# Antibody Fv variants against a Perkinsus extracellular solute-binding protein

Target, the extracellular solute-binding protein from Perkinsus: MLVCPSIFHLARGRFGVMSQRSVGCCPAGTQVIYEVNVKCKDDETAKRFFGWLVNQGHVAEVMKNEGFSSAEVLMDAEDPLKLVARYVVDSMDDLEAYSSGPGVVLKKAGIEKFGDSFTATRRVLRSAHTVFK

Starting Fv, numbered sequentially along each chain: VH: EVQLVESGGGLVQPGGSLKLSCAASGFTFSDYSMNWVRQAPGKGLEWVARIIYVLGVIDTYYADSVKDRFTISRDDSKNTAYLQMNNLKTEDTAVYYCARNLSAYAGSTNYWGQGTLVTVSS VL: QTVVTQEPSLTVSPGGTVTLTCGSSTGAVTENNRANWVQQKPGQAPRGLIGSTNIRYSGTPARFSGSLLGGKAALTLSGVQPEDEAEYYCLLRIKNTRVFGGGTKLTVL

Predicted starting complex, target first:
Amino acid sequence: MLVCPSIFHLARGRFGVMSQRSVGCCPAGTQVIYEVNVKCKDDETAKRFFGWLVNQGHVAEVMKNEGFSSAEVLMDAEDPLKLVARYVVDSMDDLEAYSSGPGVVLKKAGIEKFGDSFTATRRVLRSAHTVFK
Amino acid sequence: EVQLVESGGGLVQPGGSLKLSCAASGFTFSDYSMNWVRQAPGKGLEWVARIIYVLGVIDTYYADSVKDRFTISRDDSKNTAYLQMNNLKTEDTAVYYCARNLSAYAGSTNYWGQGTLVTVSS
Amino acid sequence: QTVVTQEPSLTVSPGGTVTLTCGSSTGAVTENNRANWVQQKPGQAPRGLIGSTNIRYSGTPARFSGSLLGGKAALTLSGVQPEDEAEYYCLLRIKNTRVFGGGTKLTVL
Repeated sequence: MLVCPSIFHLARGRFGVMSQRSVGCCPAGTQVIYEVNVKCKDDETAKRFFGWLVNQGHVAEVMKNEGFSSAEVLMDAEDPLKLVARYVVDSMDDLEAYSSGPGVVLKKAGIEKFGDSFTATRRVLRSAHTVFK
Repeated sequence: EVQLVESGGGLVQPGGSLKLSCAASGFTFSDYSMNWVRQAPGKGLEWVARIIYVLGVIDTYYADSVKDRFTISRDDSKNTAYLQMNNLKTEDTAVYYCARNLSAYAGSTNYWGQGTLVTVSS
Repeated sequence: QTVVTQEPSLTVSPGGTVTLTCGSSTGAVTENNRANWVQQKPGQAPRGLIGSTNIRYSGTPARFSGSLLGGKAALTLSGVQPEDEAEYYCLLRIKNTRVFGGGTKLTVL
């Protein structure tokens, strides 16, 4: 019996106030989606950023971390300055290990290479249900 | 200065329950993952449980020996982590330590409390 | 069931160099295992020395260094001092768990 209606409402600061904070309400091995949403200042930067992600192997380097199972580099269909690096990670623990270690170094590398020519936001989602054809 | 102070240990019968607390001060508690580690008398260290924080998301992990009996939690408004221990067994007898984030990077430092003794005995 | 193996005891003279190792039953230890080294003296709480294989925590003396060596995590003490006599535990991240080794008792004489 899966009782994870609150998994979509899990947020910082809900300790001790709400039920459903244990992993026991979610299936073991629930994957997470890690998104890095990038907005570049101009077309030249967007091309260079895409090249850094793909051709210079930034995404491939991230994928060397344990628990990272797949990645997509997405371009916004309406805004050519927006890119997304989307990773499927086997667990929140794997993402935490990355974010507190190698991810710090890799984030700094992007800032050093591109400076103020981009902004990035990050989001984590739980993979609650997947359908394959 | 950073402090972690465990409390709630004591003598309990097999099958009983205890709730341990880890009160934190001197740092932004909500930014850190927390761990419980135990040490049985005369034995080595055993990792028990971890409550992680990443990008506003919280998750929990347990050693197989305590899974389904112990629950780690946190209350960021009180700067406190907890370990709810149910259906206690004699092999759970140990000093229980809380420890901040056992990974190094991003300004992390590794702090341990002084421990609280849990004795499970008839 | 994963076992993390450390030398049970080692002896070193003051000023000497010693290397403690930490191996995993599941295979070679890599950067992904995020090895941590913890010192514990008798009657005291544990103290973190090194995390993420080779990063010294604040307050860890420079004579302590961490590395990967021959498929194991390694803690090297160079210029050992008498106060380094202690038990040393390694902790490895293995999938969704953390596993301590059995500890190495370091004797300085």

Every structure and binding outcome here comes from computation, not measurement.

## 1. Heavy-chain L55T

Heavy-chain L55T is predicted to be neutral, so the starting design remains the reference. This CDR-H2 leucine lies against target Y34, R122 and V124, whereas the shorter threonine reaches only R122. The lost packing appears to cost little.

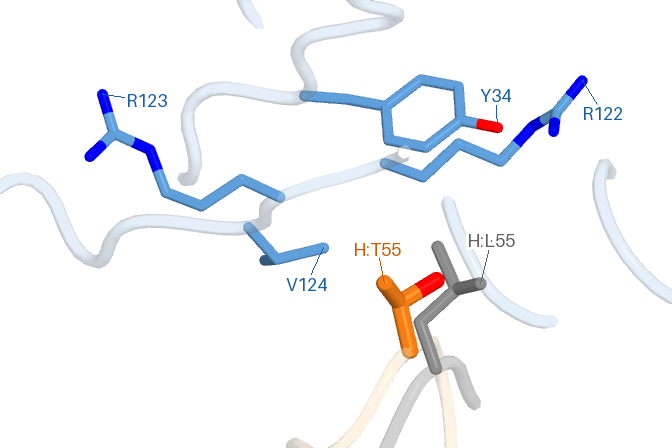
Heavy-chain L55T, with the old side chain gray, the new one orange, and target Y34, R122, R123 and V124 blue. These views use one predicted model apiece and draw its polar contacts as dashes; the description keeps to bonds found in a majority of the models.

## 2. Heavy-chain I52V

Heavy-chain I52V is computed to be neutral and is not kept. Valine, one carbon smaller, preserves this CDR-H2 position's packing with target M92 and E96. Nearby, heavy-chain L55 picks up target R123.

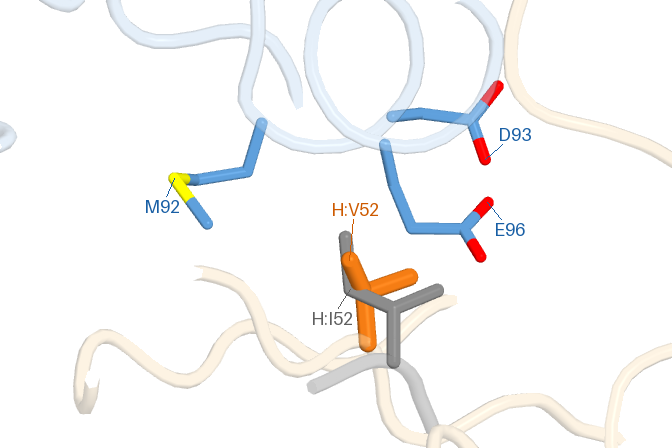
Heavy-chain I52V beside target M92, D93 and E96.

## 3. Light-chain R34Q

Light-chain R34Q is predicted to be beneficial, and the variant becomes the reference. Arginine and glutamine both hydrogen-bond from CDR-L1 to the backbone of target A97. The gains lie elsewhere: heavy-chain S103 now touches and hydrogen-bonds to target S100, and heavy-chain L55 meets target R123. A shorter, uncharged side chain may let the neighboring CDR-H3 settle closer.

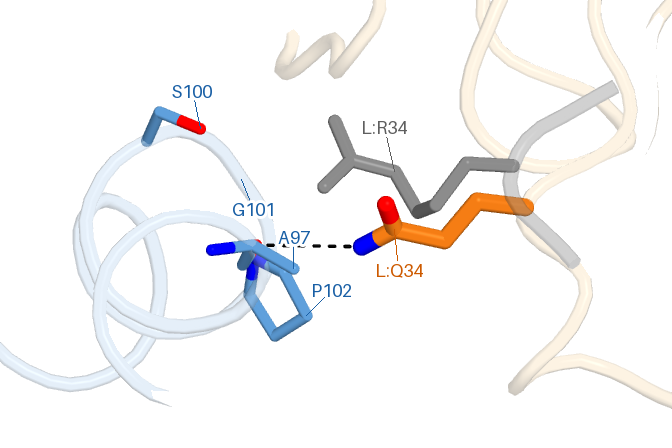
Light-chain R34Q with target A97, S100, G101 and P102.

## 4. Heavy-chain D59K + S103L

Heavy-chain D59K + S103L is computed to be unfavorable, and the reference stands. Lysine 59 still touches target M92, but replaces a salt-bridge partner of target R126 with a like charge. Leucine 103 lacks serine's hydroxyl and loses target S100. Light-chain N96 also loses its hydrogen bond to target S91. New packing elsewhere apparently fails to compensate, though the cost cannot be assigned to either edit.

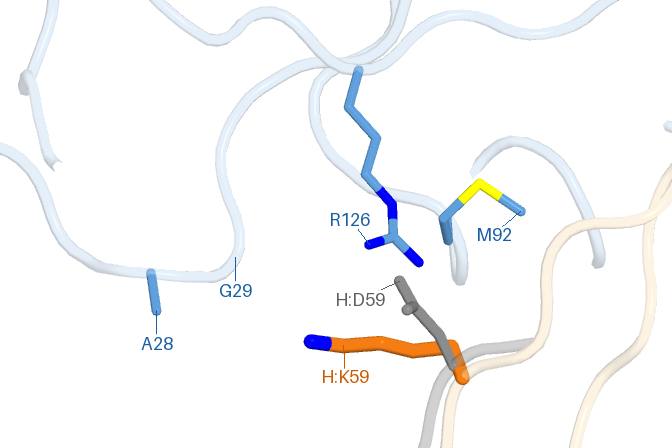
Heavy-chain D59K near target A28, G29, M92 and R126.

## 5. Light-chain N32G + Q34Y

Light-chain N32G + Q34Y is predicted to be deleterious and is dropped. Asparagine 32 hydrogen-bonds to the backbone of target K64 and E66, while glycine only grazes E66. Tyrosine 34 trades the hydrogen bond to target A97 for one to D94, and rests against E66, D94 and A97. The binder shifts, and heavy-chain S103 loses target S100. The missing asparagine, the bulky ring or both could be responsible.

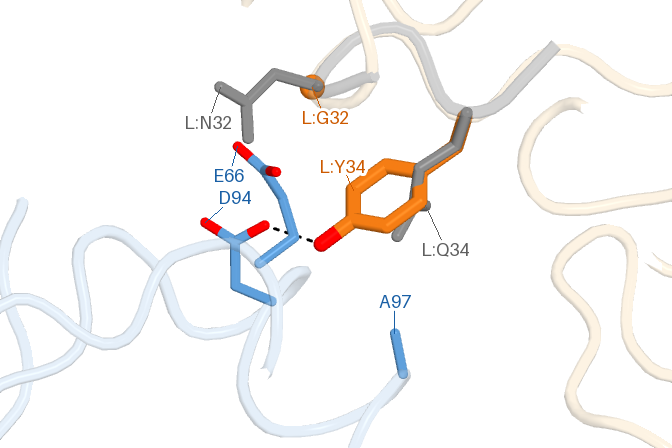
Light-chain N32G + Q34Y with target E66, D94 and A97, the old binder superimposed on the new pose.

## 6. Heavy-chain I52H + D59L

Heavy-chain I52H + D59L is computed to be strongly unfavorable, leaving the reference unchanged. The variant cannot be placed reliably on the target, so its contacts are unknown. In the reference, both positions touch target M92. A polar ring may fit poorly there, and leucine cannot replace the salt bridge to target R126.

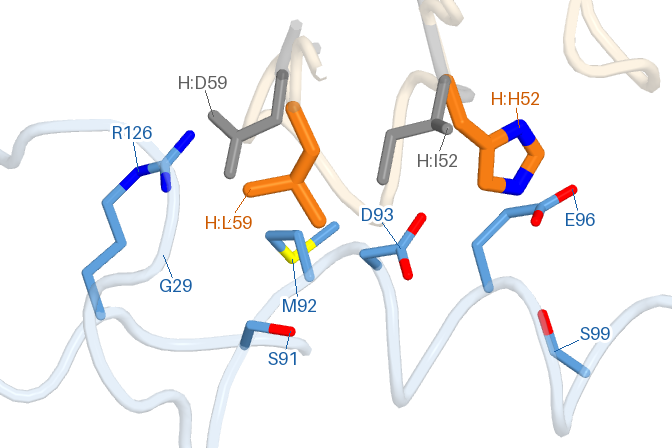
Heavy-chain I52H + D59L overlaid on the reference pose, near target M92, D93, E96 and R126.

## 7. Heavy-chain I52V

Heavy-chain I52V, now alongside light-chain Q34, is predicted to be beneficial and enters the reference. Valine again keeps target M92 and E96. Heavy-chain S33 adds packing with target E96, heavy-chain L55 leaves target Y34, and light-chain R93 exchanges a salt bridge to target E66 for a hydrogen bond to its backbone. The same edit is neutral in variant 2, suggesting that its value depends on the surrounding sequence.

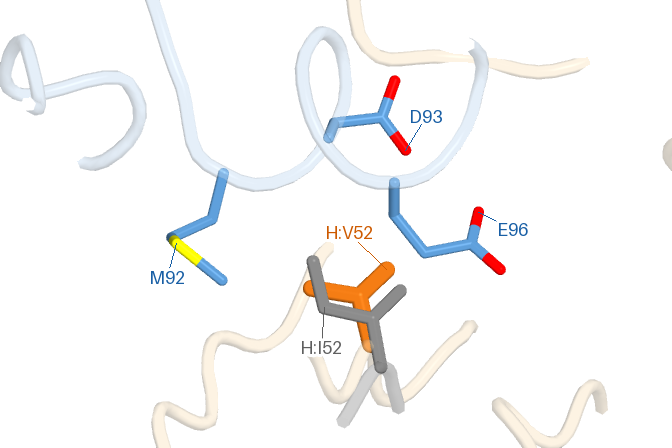
Heavy-chain I52V with target M92, D93 and E96.

## 8. Heavy-chain Y53V + light-chain N96K

Heavy-chain Y53V + light-chain N96K is computed to be favorable, and both edits pass into the reference. Position 53 only brushes target E96 with either side chain. In CDR-L3, asparagine 96 hardly reaches target D93, whereas the longer lysine lies against target G29 and S91. Light-chain N32 loses its hydrogen bond to target K64. The lysine's packing is the visible gain, but neither edit can be credited alone.

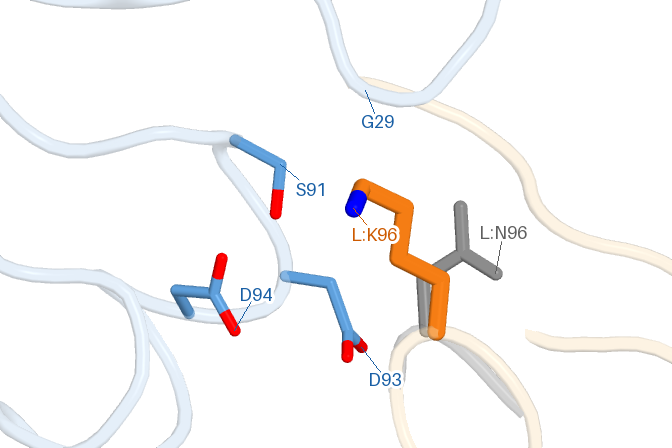
Light-chain N96K among target G29, S91, D93 and D94.

## 9. Heavy-chain Y105H + light-chain R98K

For heavy-chain Y105H + light-chain R98K, the prediction is neutral and the reference is retained. Histidine keeps tyrosine's contact with target V104. Lysine 98 loses the salt bridge to target D93, but light-chain R93 forms one there while releasing the backbone of target E66. One basic residue may be covering for another.

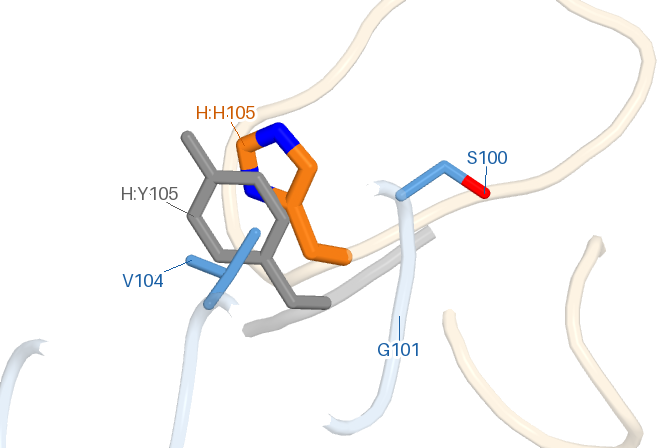
Heavy-chain Y105H beside target S100, G101 and V104.

## 10. Light-chain K96S

Light-chain K96S is predicted to be neutral, so lysine stays. Serine gives up the packing with target G29 and S91 and only skims S91 and D93. Meanwhile, light-chain N32 regains its hydrogen bond to target K64 and touches target N65. The lysine's contacts thus seem dispensable, a further reason for caution in explaining variant 8.

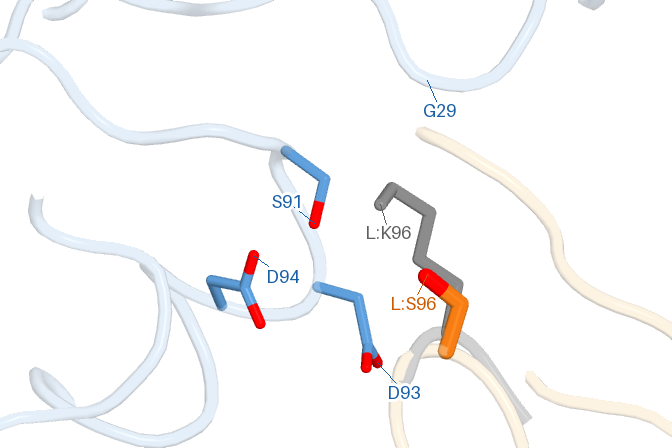
Light-chain K96S with target G29, S91, D93 and D94.

## 11. Heavy-chain V52F

Heavy-chain V52F is predicted to be strongly deleterious and is discarded. Phenylalanine retains target M92 and E96 and adds D93, but heavy-chain Y61 loses its hydrogen bond to that aspartate's backbone. The ring probably crowds a site suited to valine or isoleucine, so touching more of the target need not help.

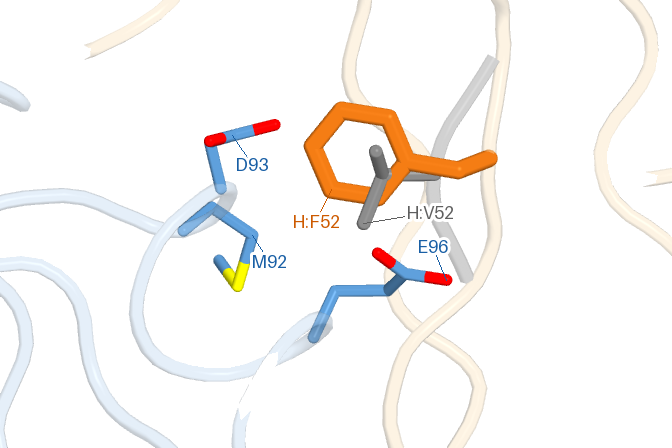
Heavy-chain V52F against target M92, D93 and E96.

## 12. Heavy-chain V54L

The computed effect of heavy-chain V54L is unfavorable, and valine remains. Both side chains contact target M92 and L95, but leucine meets S99 in place of E96. The more compact, beta-branched valine may fit this helix face better.

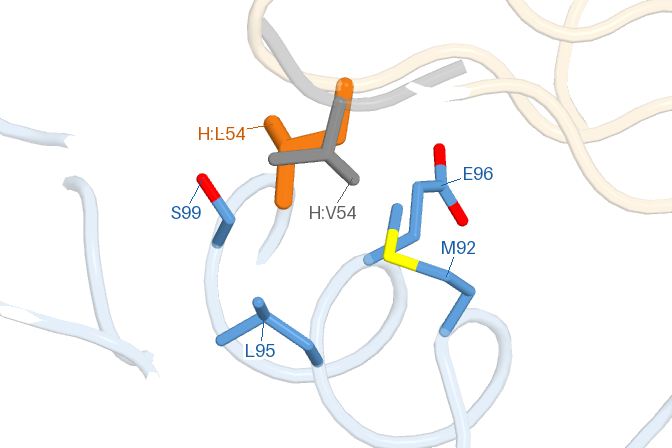
Heavy-chain V54L with target M92, L95, E96 and S99, the old binder superimposed on the new pose.

## 13. Heavy-chain Y105H

On its own, heavy-chain Y105H is computed to be neutral and is not adopted. Histidine maintains the contact with target V104 and adds G101, so either ring seems adequate. Read with variant 9, this suggests that light-chain R98K also has little effect.

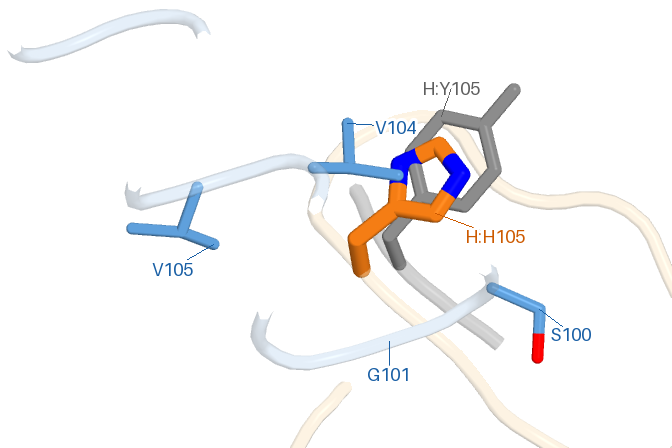
Heavy-chain Y105H near target S100, G101, V104 and V105.

## 14. Heavy-chain L55F

Heavy-chain L55F is computed to be highly unfavorable, so the reference keeps leucine. Phenylalanine holds target R122 and V124, loses R123, and gains Y34 and S99. These contacts do not explain so large a penalty. Since the smaller threonine is tolerated in the starting design, excess bulk is a plausible cause.

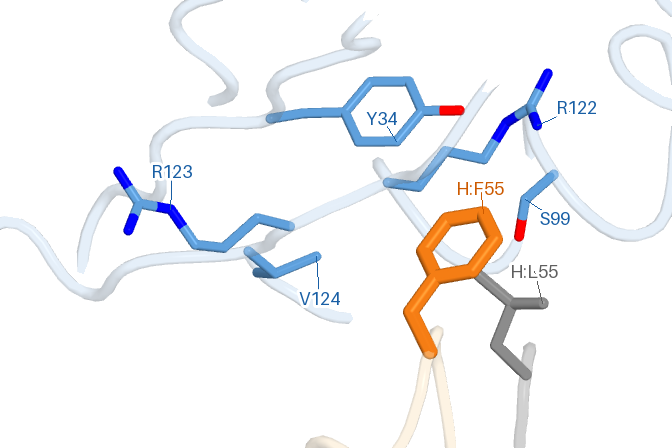
Heavy-chain L55F among target Y34, S99, R122, R123 and V124.

## 15. Light-chain R93E

Light-chain R93E is predicted to be severely deleterious and is set aside. The arginine forms a salt bridge with target D94, hydrogen-bonds to the backbone of E66 and rests on A97. The variant has no dependable modelled placement, but glutamate would presumably be repelled by this acidic patch.

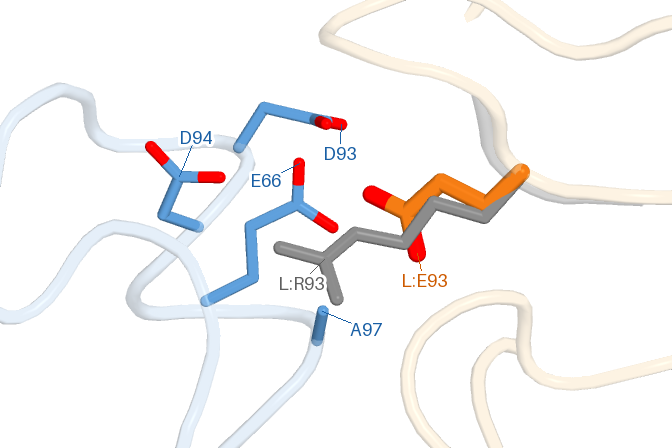
Light-chain R93E overlaid on the reference pose, with target E66, D93, D94 and A97.

## What the target wants from a binder

The best design is variant 8, carrying heavy-chain I52V + Y53V and light-chain R34Q + N96K. It is computed to be far more favorable than the start, and its interface is modelled with confidence.

Its sequence: VH: EVQLVESGGGLVQPGGSLKLSCAASGFTFSDYSMNWVRQAPGKGLEWVARIVVVLGVIDTYYADSVKDRFTISRDDSKNTAYLQMNNLKTEDTAVYYCARNLSAYAGSTNYWGQGTLVTVSS VL: QTVVTQEPSLTVSPGGTVTLTCGSSTGAVTENNQANWVQQKPGQAPRGLIGSTNIRYSGTPARFSGSLLGGKAALTLSGVQPEDEAEYYCLLRIKKTRVFGGGTKLTVL

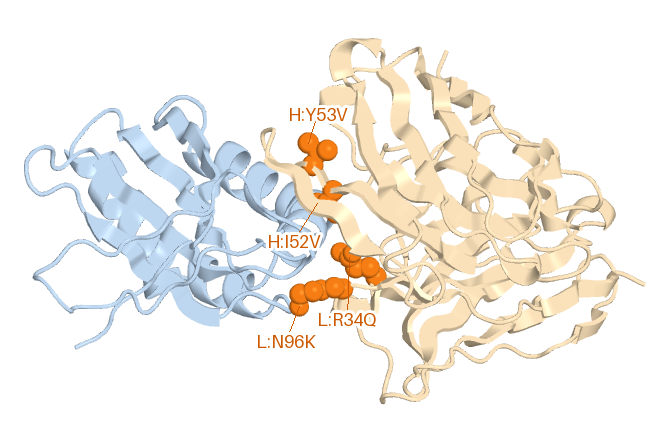
The final complex, with the target pale blue, the binder pale orange, and side chains that differ from the start as orange spheres.

The predictions favor modestly sized aliphatic side chains in CDR-H2. Heavy-chain V52, V54, L55 and V57 cover target helix residues M92, L95 and E96 and the strand from R122 to V124. Phenylalanine at 52 or 55 and leucine at 54 are disfavored.

Around this patch, the models favor complementary charge. Heavy-chain R50 pairs with target D93 and E96, light-chain R93 with target D94, light-chain R98 with target D93, and heavy-chain D59 with target R126. Uncharged polar side chains supply hydrogen bonds: light-chain N32 and Q34 and heavy-chain Y61 to the target backbone, and heavy-chain S33 and S103 to target E96 and S100. Among these charged and polar positions, only light-chain 34 and 93 are tested by single edits.

Heavy-chain 105 and light-chain 96 and 98 appear to allow some variation. Overall, the predictions favor keeping CDR-H2 side chains compact, preserving the surrounding polar contacts with glutamine at light-chain 34, and avoiding negative charge at light-chain 93.